# Design notebook: a two-helix minibinder against a DUF3368 domain-containing protein

The target was a DUF3368 domain-containing protein from Bacteroidales.

Target sequence: MNITIGDINILFMLQDLNISAEFFALNFEFYITDLLINDIRKSNCKYSIDSFERDKKIHIKKLSIDELQEVISLGRCRKSCCIVETSAIWLAMKLNAIVLSDSKTIAKGQEEELVCQKTEWILTELLNQNIIKREKFEQLTNVLKTIRKKQ
Starting binder sequence: MSEKEEKEAFIEKLKSLLKFIKDLMEEEGDEDSEEYEIYLEIIEPRAKDVYGVSLYEIEREVMNQ

Predicted structure:
């Protein structure tokens, strides 16, 4: 199953929950565009996917000039998402992948047959694949609920 | 395809992309665009580092067409 990272905040959430290593241990193929990588750089957050890329746990898609033009064109048809979010949607269409994002904009703006999933789905998959035990799953779910209430 | 032909093909695609972005900005009346920012942040370093192409010179050529 192919998973595209829909926005950088999903990666920051996984780091805040201290489950980045567990996430990349899921039996999925993970993809991210270089536009999202650039957003990480611009965010001034100290986050790095270098070790996961080196270990082939995540694949970076460097958009060609032609592919960037396709992304721009897609964004003209869909004004609910910024270009970086649109690049993730574009990649998911190419790969028939799930878009991973907590963003309400991505979830509401989907008119294609793309599946969007949130952090809660990730926690369920970690439990289902026996990467975390039920006790840890319940702990993480409660932490996530607390974070969601402050939003 | 030779190295020279690859560079020339890249330059022609780059000019085409710049024209496309500039036309979008003109149609929308928007001097600032996220498409142009991404072009500068993602494509400009590639053009400079891989092919030694001055983006400034390419933009001047597109503006003068």
């Amino acid at each position: 199953m192919n998973i595209t990272i829909g926005d950088i905040n999903i990666l920051f959430m996984l780091q805040d929950l201290n489950i980045s290593a567990e996430f990349f241990a899921l039996n999925f193929e993970f993809y991210i565009t270089d536009l999202l990588i650039n957003d990480i750089r611009k965010s001034n957050c100290k986050y790095s996917i270098d070790s996961f890329e080196r270990d082939k746990k995540i694949h970076i898609k460097k958009l060609s000039i032609d592919e960037l033009q396709e992304v721009i064109s897609l964004g003209r048809c869909r004004k609910s998402c910024c270009i970086v979010e649109t690049s993730a949607i574009w990649l998911a269409m190419k790969l028939n992948a799930i878009v991973l994002s907590d963003s309400k904009t991505i979830a509401k703006g989907q008119e294609e047959e793309l599946v969007c999933q949130k952090t809660e789905w990730i926690l369920t998959e970690l439990l289902n694949q026996n990467i975390i035990k039920r006790e840890k799953f319940e702990q993480l779910t409660n932490v996530l609920k607390t974070i969601r209430k402050k939003q | 395809m030779s190295e020279k032909e690859e560079k020339e093909a890249f330059i022609e695609k780059l000019k085409s992309l710049l024209k496309f972005i500039k036309d979008l900005m003109e149609e929308e009346g928007d001097e600032d665009s996220e498409e142009y920012e991404i072009y500068l942040e993602i494509i400009e370093p590639r053009a400079k580092d891989v092919y030694g192409v001055s983006l400034y010179e390419i933009e001047r050529e597109v503006m003068n067409q």

All structures and outcomes below came from computation; nothing was measured at the bench.

Design 1. It was p.Glu35Val/p.Ile43Lys that was being evaluated, and the resulting binder was predicted to be a far looser binder of the target than the incumbent, which stayed in place. Both residues are on the binder's second helix. In the incumbent, Glu35 lay against target Ile72 and Ile43 against target Leu68. The new complex could not be modelled reliably, so its contacts cannot be read. A charged Lys probably suited the apolar Leu68 poorly, though the pair did not separate the two changes.

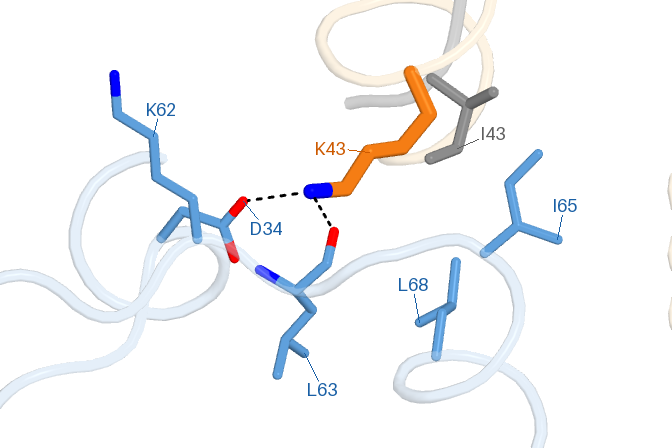
Close-up of p.Ile43Lys, with the old side chain in gray, the new one in orange and target residues Asp34, Lys62, Leu63, Ile65 and Leu68 in blue. The close-ups each come from a single predicted structure, whose polar contacts are dashed; the description keeps to bonds found in a majority of the models.

Design 2. p.Glu35Val/p.Ser54Asn on the target: a probable wash, by prediction, and the incumbent was kept. Val35 still touched target Ile72, as Glu35 had. Position 54, in a binder loop, met no target residue before or after. Elsewhere, Ile43 gained target Ile65, while Phe20 lost Gln69 and Ile21 lost Ile72. Val is apolar like Ile72, which may be why the loss of a charge at 35 cost little.

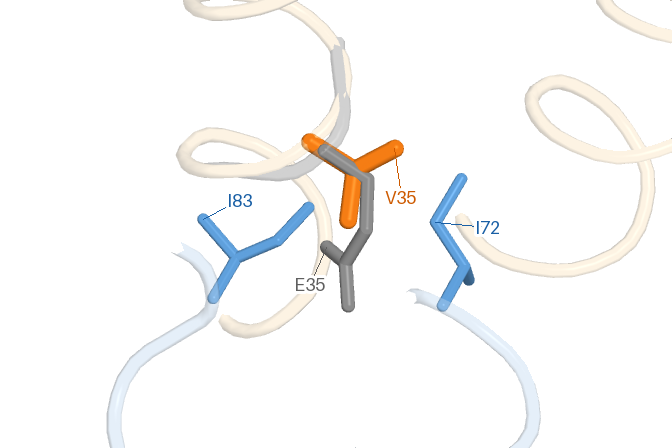
Close-up of p.Glu35Val, with target residues Ile72 and Ile83.

Design 3. Following p.Glu34His/p.Arg46Tyr, this binder was predicted to bind the target far more weakly, and the incumbent stayed. Both positions are on the second helix. Glu34 had touched target Cys82 and Ile83 and hydrogen-bonded to the backbone of Ile83; Arg46 had formed a salt bridge with target Asp34 and a hydrogen bond to the backbone of Leu63. No trustworthy placement emerged for the changed binder. Tyr has no positive charge to offer Asp34, a likely part of the loss, but His34 may share the blame.

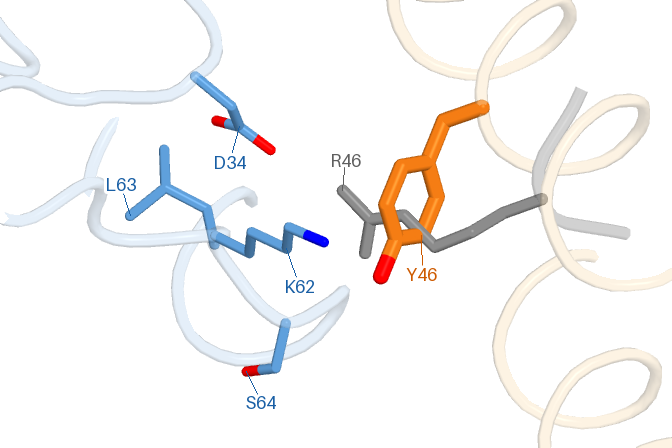
Close-up of p.Arg46Tyr, with target residues Asp34, Lys62, Leu63 and Ser64.

Design 4. On the matter of p.Glu41Leu, predicted binding suffered, and the change was dropped. Glu41, on the second helix, had hydrogen-bonded to target Asn38 and both packed against and formed a salt bridge with target Lys42. Leu41 only grazed those two residues, and neighboring Ile42 lost its contact with Asn38. The likely reason is charge: Leu cannot pair with a positively charged Lys.

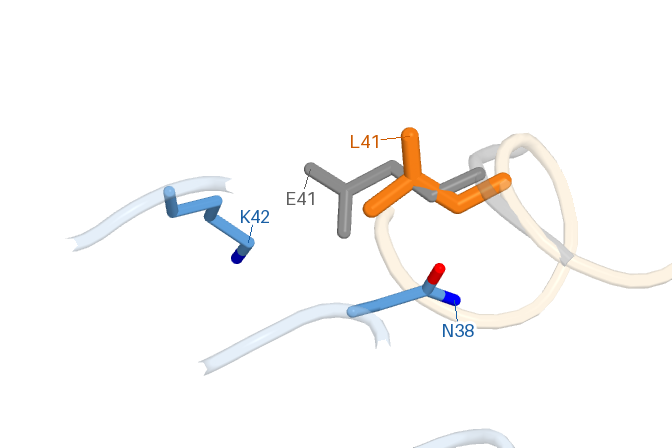
Close-up of p.Glu41Leu, with target residues Asn38 and Lys42.

Design 5. It was p.Lys13Arg/p.Leu17Lys that was being evaluated, and the resulting binder was predicted to be a far looser binder of the target than the incumbent, which was retained. On the first helix, Lys13 had packed against target Ile65 and Asp66, with a salt bridge to Asp66, while Leu17 had covered Ile65 and Gln69. The model gave no dependable arrangement of the new complex. Arg keeps the positive charge of Lys, so the charge placed at the apolar position 17 is the likelier culprit, though this pair cannot prove it.

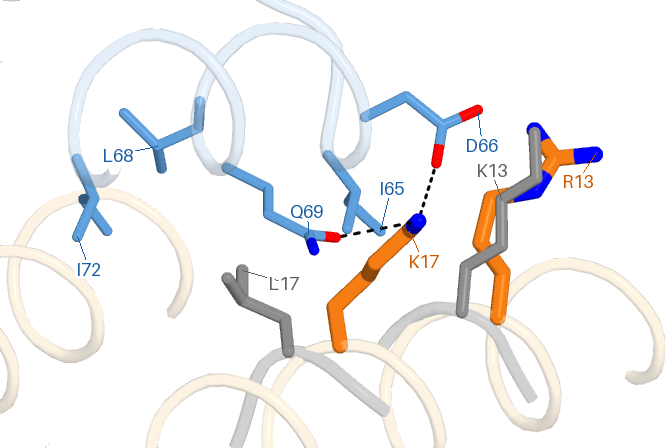
Close-up of p.Lys13Arg and p.Leu17Lys, with target residues Ile65, Asp66, Leu68, Gln69 and Ile72.

Design 6. p.Leu17Ala/p.Glu35Val on the target: probable severe impairment, by prediction, so the incumbent held. Leu17 had rested on target Ile65 and Gln69, and Glu35 on Ile72 from the other helix. Once again the complex could not be placed with confidence. Val35 had been tolerated in design 2 beside a different partner, which points toward Ala17; its small side chain probably left Ile65 less well covered.

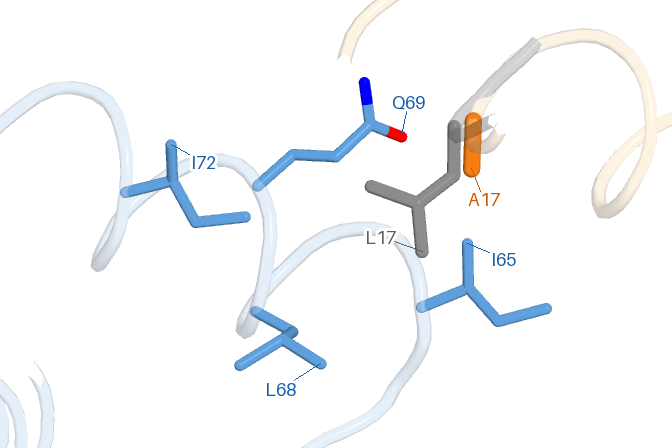
Close-up of p.Leu17Ala, with target residues Ile65, Leu68, Gln69 and Ile72.

Design 7. Following p.Glu41Tyr, this binder was predicted to bind the target more weakly, and the incumbent stayed. The hydrogen bond to target Asn38 and the salt bridge with Lys42 both disappeared, leaving Tyr41 with a marginal contact to Asn38. Ile21, on the first helix, also lost target Ile72. Tyr is polar but uncharged, so it probably failed Lys42 for the same reason as Leu.

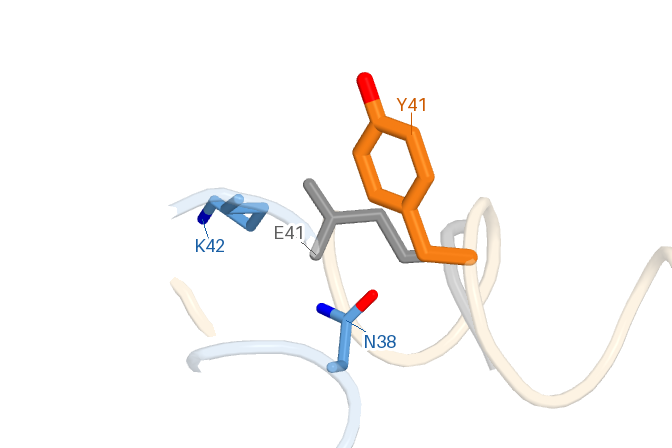
Close-up of p.Glu41Tyr, with target residues Asn38 and Lys42.

Design 8. On the matter of p.Ile42Thr, predicted binding was essentially unaffected, and the change was not carried forward. Ile42, on the second helix, had touched target Asp34, Leu35 and Asn38; the smaller Thr kept only Leu35. Glu41 lost its hydrogen bond to Asn38 and Ile21 its contact with Ile72, while Ile43 gained Ile65. That one gain may have offset some of the losses, but the contacts do not fully explain the level result.

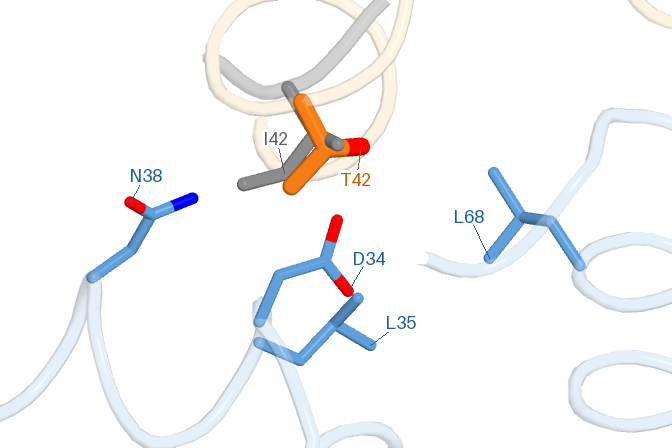
Close-up of p.Ile42Thr, with target residues Asp34, Leu35, Asn38 and Leu68.

Design 9. It was p.Glu35Gly that was being evaluated, and the resulting binder was predicted to be a looser binder of the target than the incumbent, which remained. Gly35 had little left to set against target Ile72. Nearby, Glu34 lost Cys82 and Ile38 lost Leu68, although Glu28 gained a salt bridge with target Lys79. Gly has no side chain to cover Ile72 and tends to loosen a helix, either of which could account for the drop.

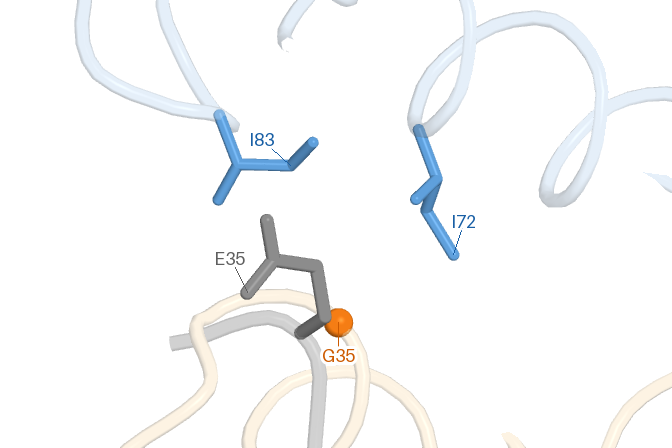
Close-up of p.Glu35Gly, with target residues Ile72 and Ile83.

Design 10. p.Lys13Tyr/p.Phe20Gln on the target: probable severe impairment, by prediction, and the incumbent was kept. Both changes fell on the first helix. Lys13 had touched target Ile65 and paired with Asp66; Phe20 had lain against Gln69 and Ile72. The changed complex had no reliable modelled pose. Tyr cannot supply the positive charge that met Asp66, which may have contributed, but the share owed to Gln20 is unknown.

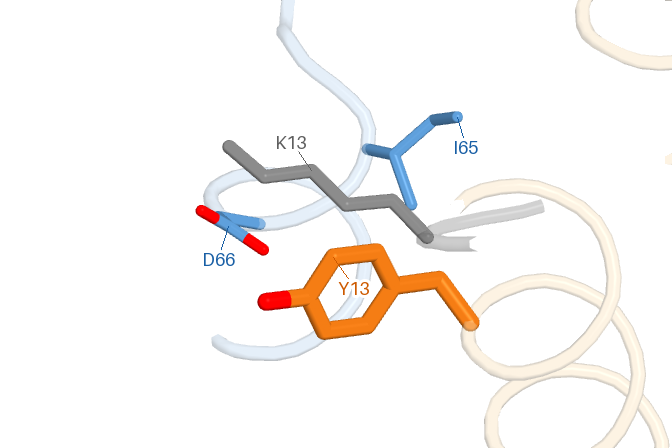
Close-up of p.Lys13Tyr, with target residues Ile65 and Asp66.

Design 11. Following p.Ala9Ile/p.Phe10Tyr, this binder was predicted to bind the target more strongly, and it became the new incumbent. Both residues are on the first helix. Position 9 had no steady contact with the target before or after, and Tyr10 rested on target Ile65 just as Phe10 had. The contacts therefore do not explain the gain, and it cannot be divided between the two changes.

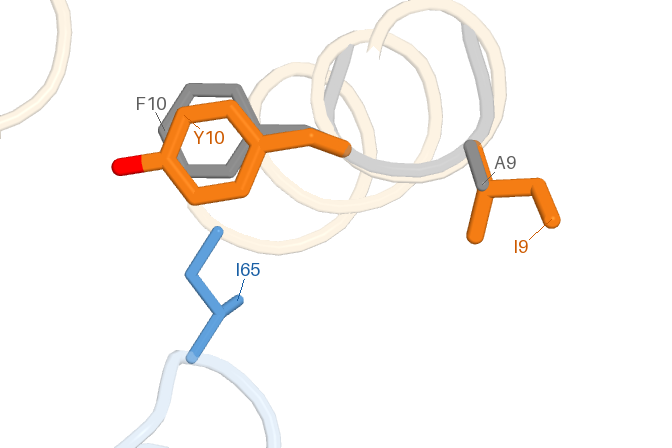
Close-up of p.Ala9Ile and p.Phe10Tyr, with target residue Ile65.

Design 12. On the matter of p.Phe20Tyr/p.Glu35Arg, predicted binding suffered, and the incumbent from design 11 stayed. There, Phe20 touched only target Ile72. Tyr20 touched Gln69 as well and hydrogen-bonded to Ser73, while Arg35 kept the contact with Ile72. On contacts alone this looked like a gain, so they do not explain the result. Reversing the charge at position 35 may have mattered, but that is a guess.

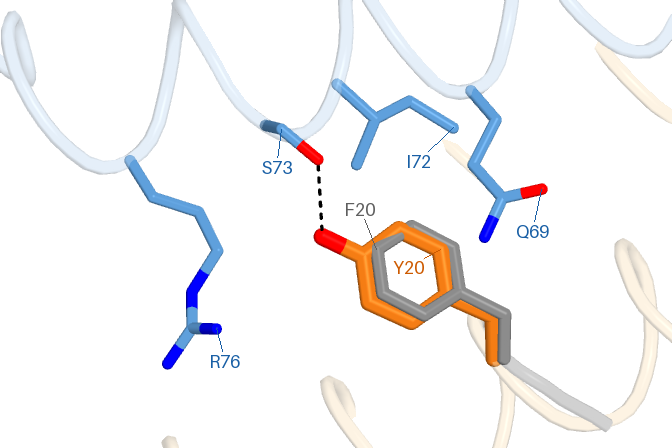
Close-up of p.Phe20Tyr, with target residues Gln69, Ile72, Ser73 and Arg76.

Design 13. It was p.Phe20Trp/p.Tyr39Phe that was being evaluated, and the resulting binder was predicted to be a tighter binder of the target than the incumbent, whose place it took. Trp20 covered target Gln69, Ile72 and Ser73, where Phe20 had met Ile72 alone. Position 39, on the second helix, had no steady target contact either way, and Ile21 lost Ile72. Trp's larger aromatic surface probably helped, though Phe39 came with it and could have played a part.

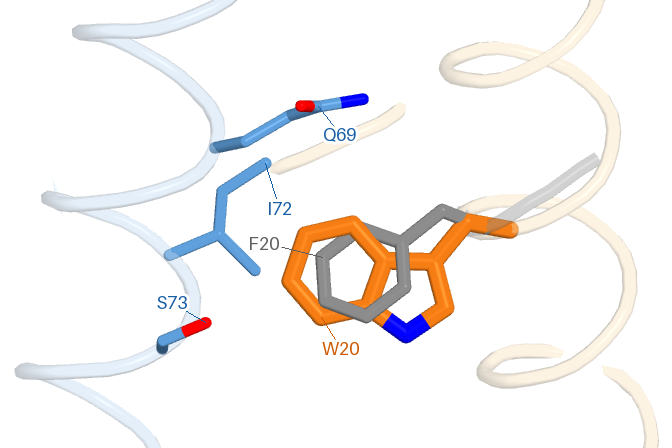
Close-up of p.Phe20Trp, with target residues Gln69, Ile72 and Ser73.

Design 14. p.Glu44Ala on the target: probable improvement, by prediction, and this became the incumbent. Position 44 is on the second helix and had no steady contact with the target as Glu or as Ala. The only recorded difference was a loss, Leu17 no longer touching target Gln69. As a lone change, Ala44 can take the credit, but the contacts do not show how it earned it.

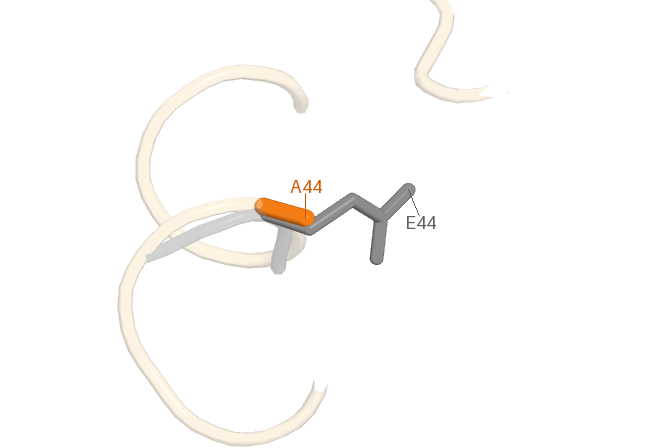
Close-up of p.Glu44Ala, with no target residue near enough to be drawn.

Design 15. Following p.Ile38Leu/p.Ile43Lys, this binder was predicted to bind the target far more weakly, and the incumbent from design 14 stayed. Leu38 kept target Leu35 and Ile83 but lost Leu68. Lys43 touched Ile65 and Leu68 and hydrogen-bonded to the backbone of Leu63. Glu35 gained Ile83 and a salt bridge with Arg76, but Trp20 lost Ser73, and Arg46 lost both its salt bridge with Asp34 and its hydrogen bond to the Leu63 backbone. Lys43 probably displaced Arg46 from its partners.

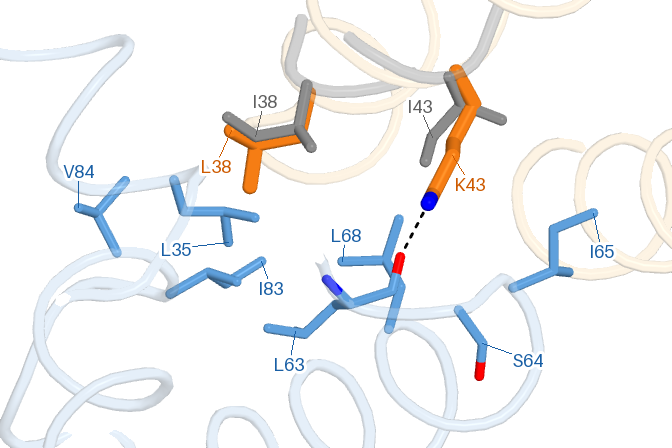
Close-up of p.Ile38Leu and p.Ile43Lys, with target residues Leu35, Leu63, Ser64, Ile65, Leu68, Ile83 and Val84.

Design 16. On the matter of p.Asp32Tyr/p.Ile43Lys, predicted binding suffered, and the incumbent was unchanged. Position 32, in the loop between the helices, had no steady target contact before or after. Lys43 again touched Leu68 and hydrogen-bonded to the Leu63 backbone, and Arg46 again lost that backbone and Asp34. Leu17 gained Gln69, Ile21 gained Ile72 and Glu35 gained Ile83. These gains evidently did not make up for the lost salt bridge, if that was the cause.

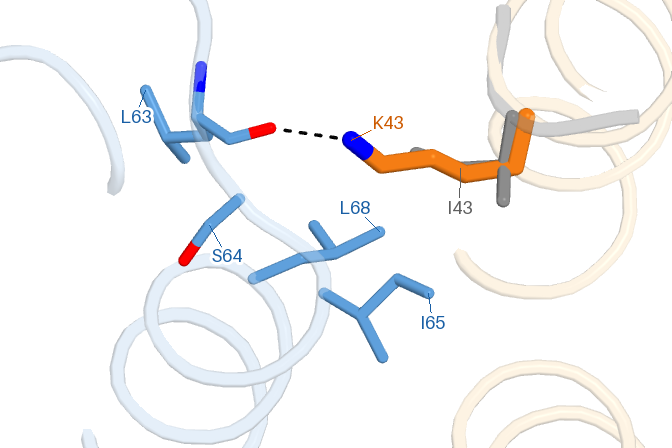
Close-up of p.Ile43Lys, with target residues Leu63, Ser64, Ile65 and Leu68.

Design 17. It was p.Leu17Ala that was being evaluated, and the resulting binder was predicted to be a looser binder of the target than the incumbent, which was kept. Leu17 had touched target Ile65; Ala17 met Gln69 instead. Phe39 moved into contact with Ile65 and Leu68, but Trp20 lost Ser73 and Ile38 lost Leu68. Ala is probably too small to do Leu's work here, even with Phe39 partly filling in.

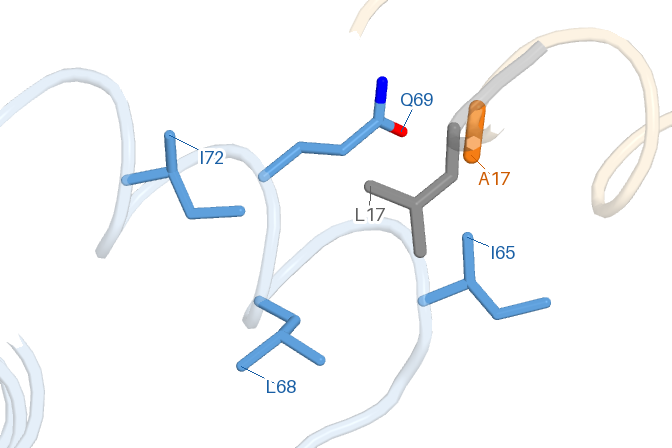
Close-up of p.Leu17Ala, with target residues Ile65, Leu68, Gln69 and Ile72.

Design 18. p.Trp20Arg/p.Glu34Val on the target: a probable wash, by prediction, and the incumbent remained. Arg20 kept Ile72 and hydrogen-bonded to Ser73 and to both the side chain and backbone of Gln69. Val34 kept Ile83 but lost Cys82 and the hydrogen bond to the Ile83 backbone. Leu17 gained Leu68 and Gln69, Glu35 exchanged Ile72 for Ile83, and Ile38 lost Leu68. Arg20's new polar contacts may have balanced the lost aromatic surface.

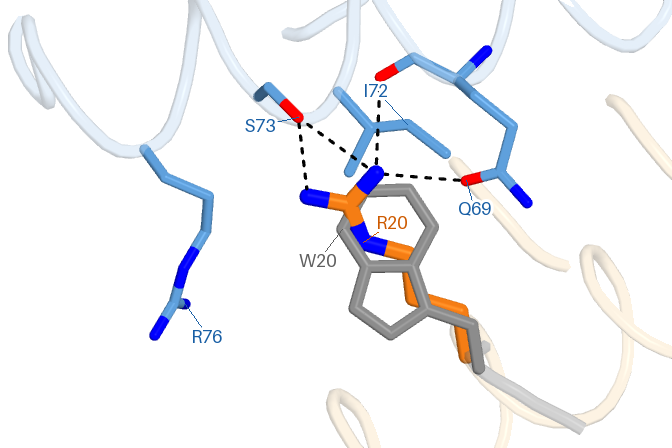
Close-up of p.Trp20Arg, with target residues Gln69, Ile72, Ser73 and Arg76.

Design 19. Following p.Asp32Tyr, this binder was predicted to bind the target about as strongly as before, and the change was not adopted. Neither Asp32 nor Tyr32 had a steady target contact, which fits the level result. It also suggests that Lys43, not Tyr32, caused the loss in design 16.

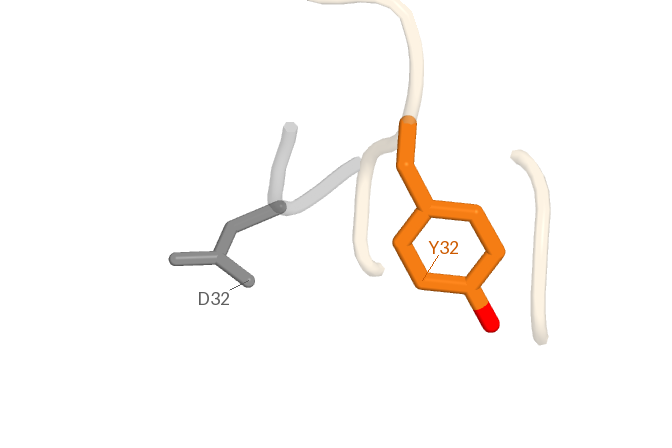
Close-up of p.Asp32Tyr, with the old binder laid onto the new pose and no target residue near enough to be drawn.

The overall best was therefore design 14, carrying p.Ala9Ile/p.Phe10Tyr/p.Phe20Trp/p.Tyr39Phe/p.Glu44Ala. It was predicted to bind far better than the starting binder.

Final binder sequence: MSEKEEKEIYIEKLKSLLKWIKDLMEEEGDEDSEEYEIFLEIIAPRAKDVYGVSLYEIEREVMNQ

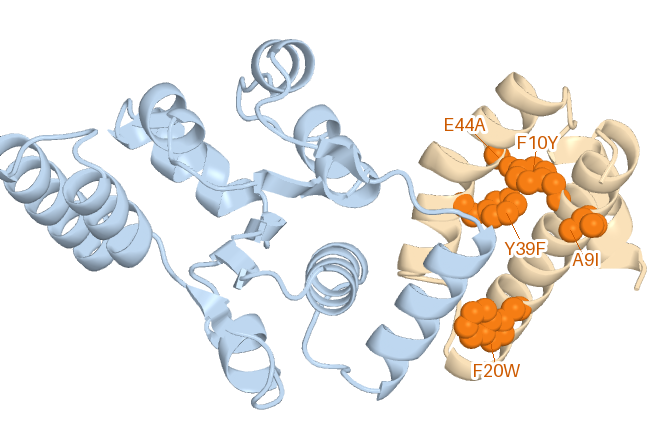
The whole final complex, with the target in pale blue, the binder in pale orange and the side chains that differ from the start as orange spheres.

What this target wants from a binder, as far as the predictions go, is an apolar core flanked by well-placed charges. At position 17 they favored Leu over the smaller Ala, and Lys failed there in company with Arg13. At position 43 they favored Ile facing Leu68; Lys lost ground in every pairing tried. Position 20 favored a broad aromatic such as Trp over Gln69, Ile72 and Ser73, although Arg held level alongside Val34, and every change there was made with a partner.

Position 41 most clearly needed a negative charge for target Lys42, since neither Leu nor Tyr could replace Glu. Arg46 opposite Asp34 and Lys13 opposite Asp66 look worth keeping, but neither was tested alone. Position 35 needed a side chain: Val was tolerated, Gly was not, and Arg remains unresolved. Position 42 was forgiving, accepting Thr. The gains at positions 9 and 10 together, and at 44, came without new target contacts, so residues beyond the interface also deserve attention. The predictions advise against a positive charge at position 43, an uncharged residue opposite Lys42, and Gly in the second helix at position 35.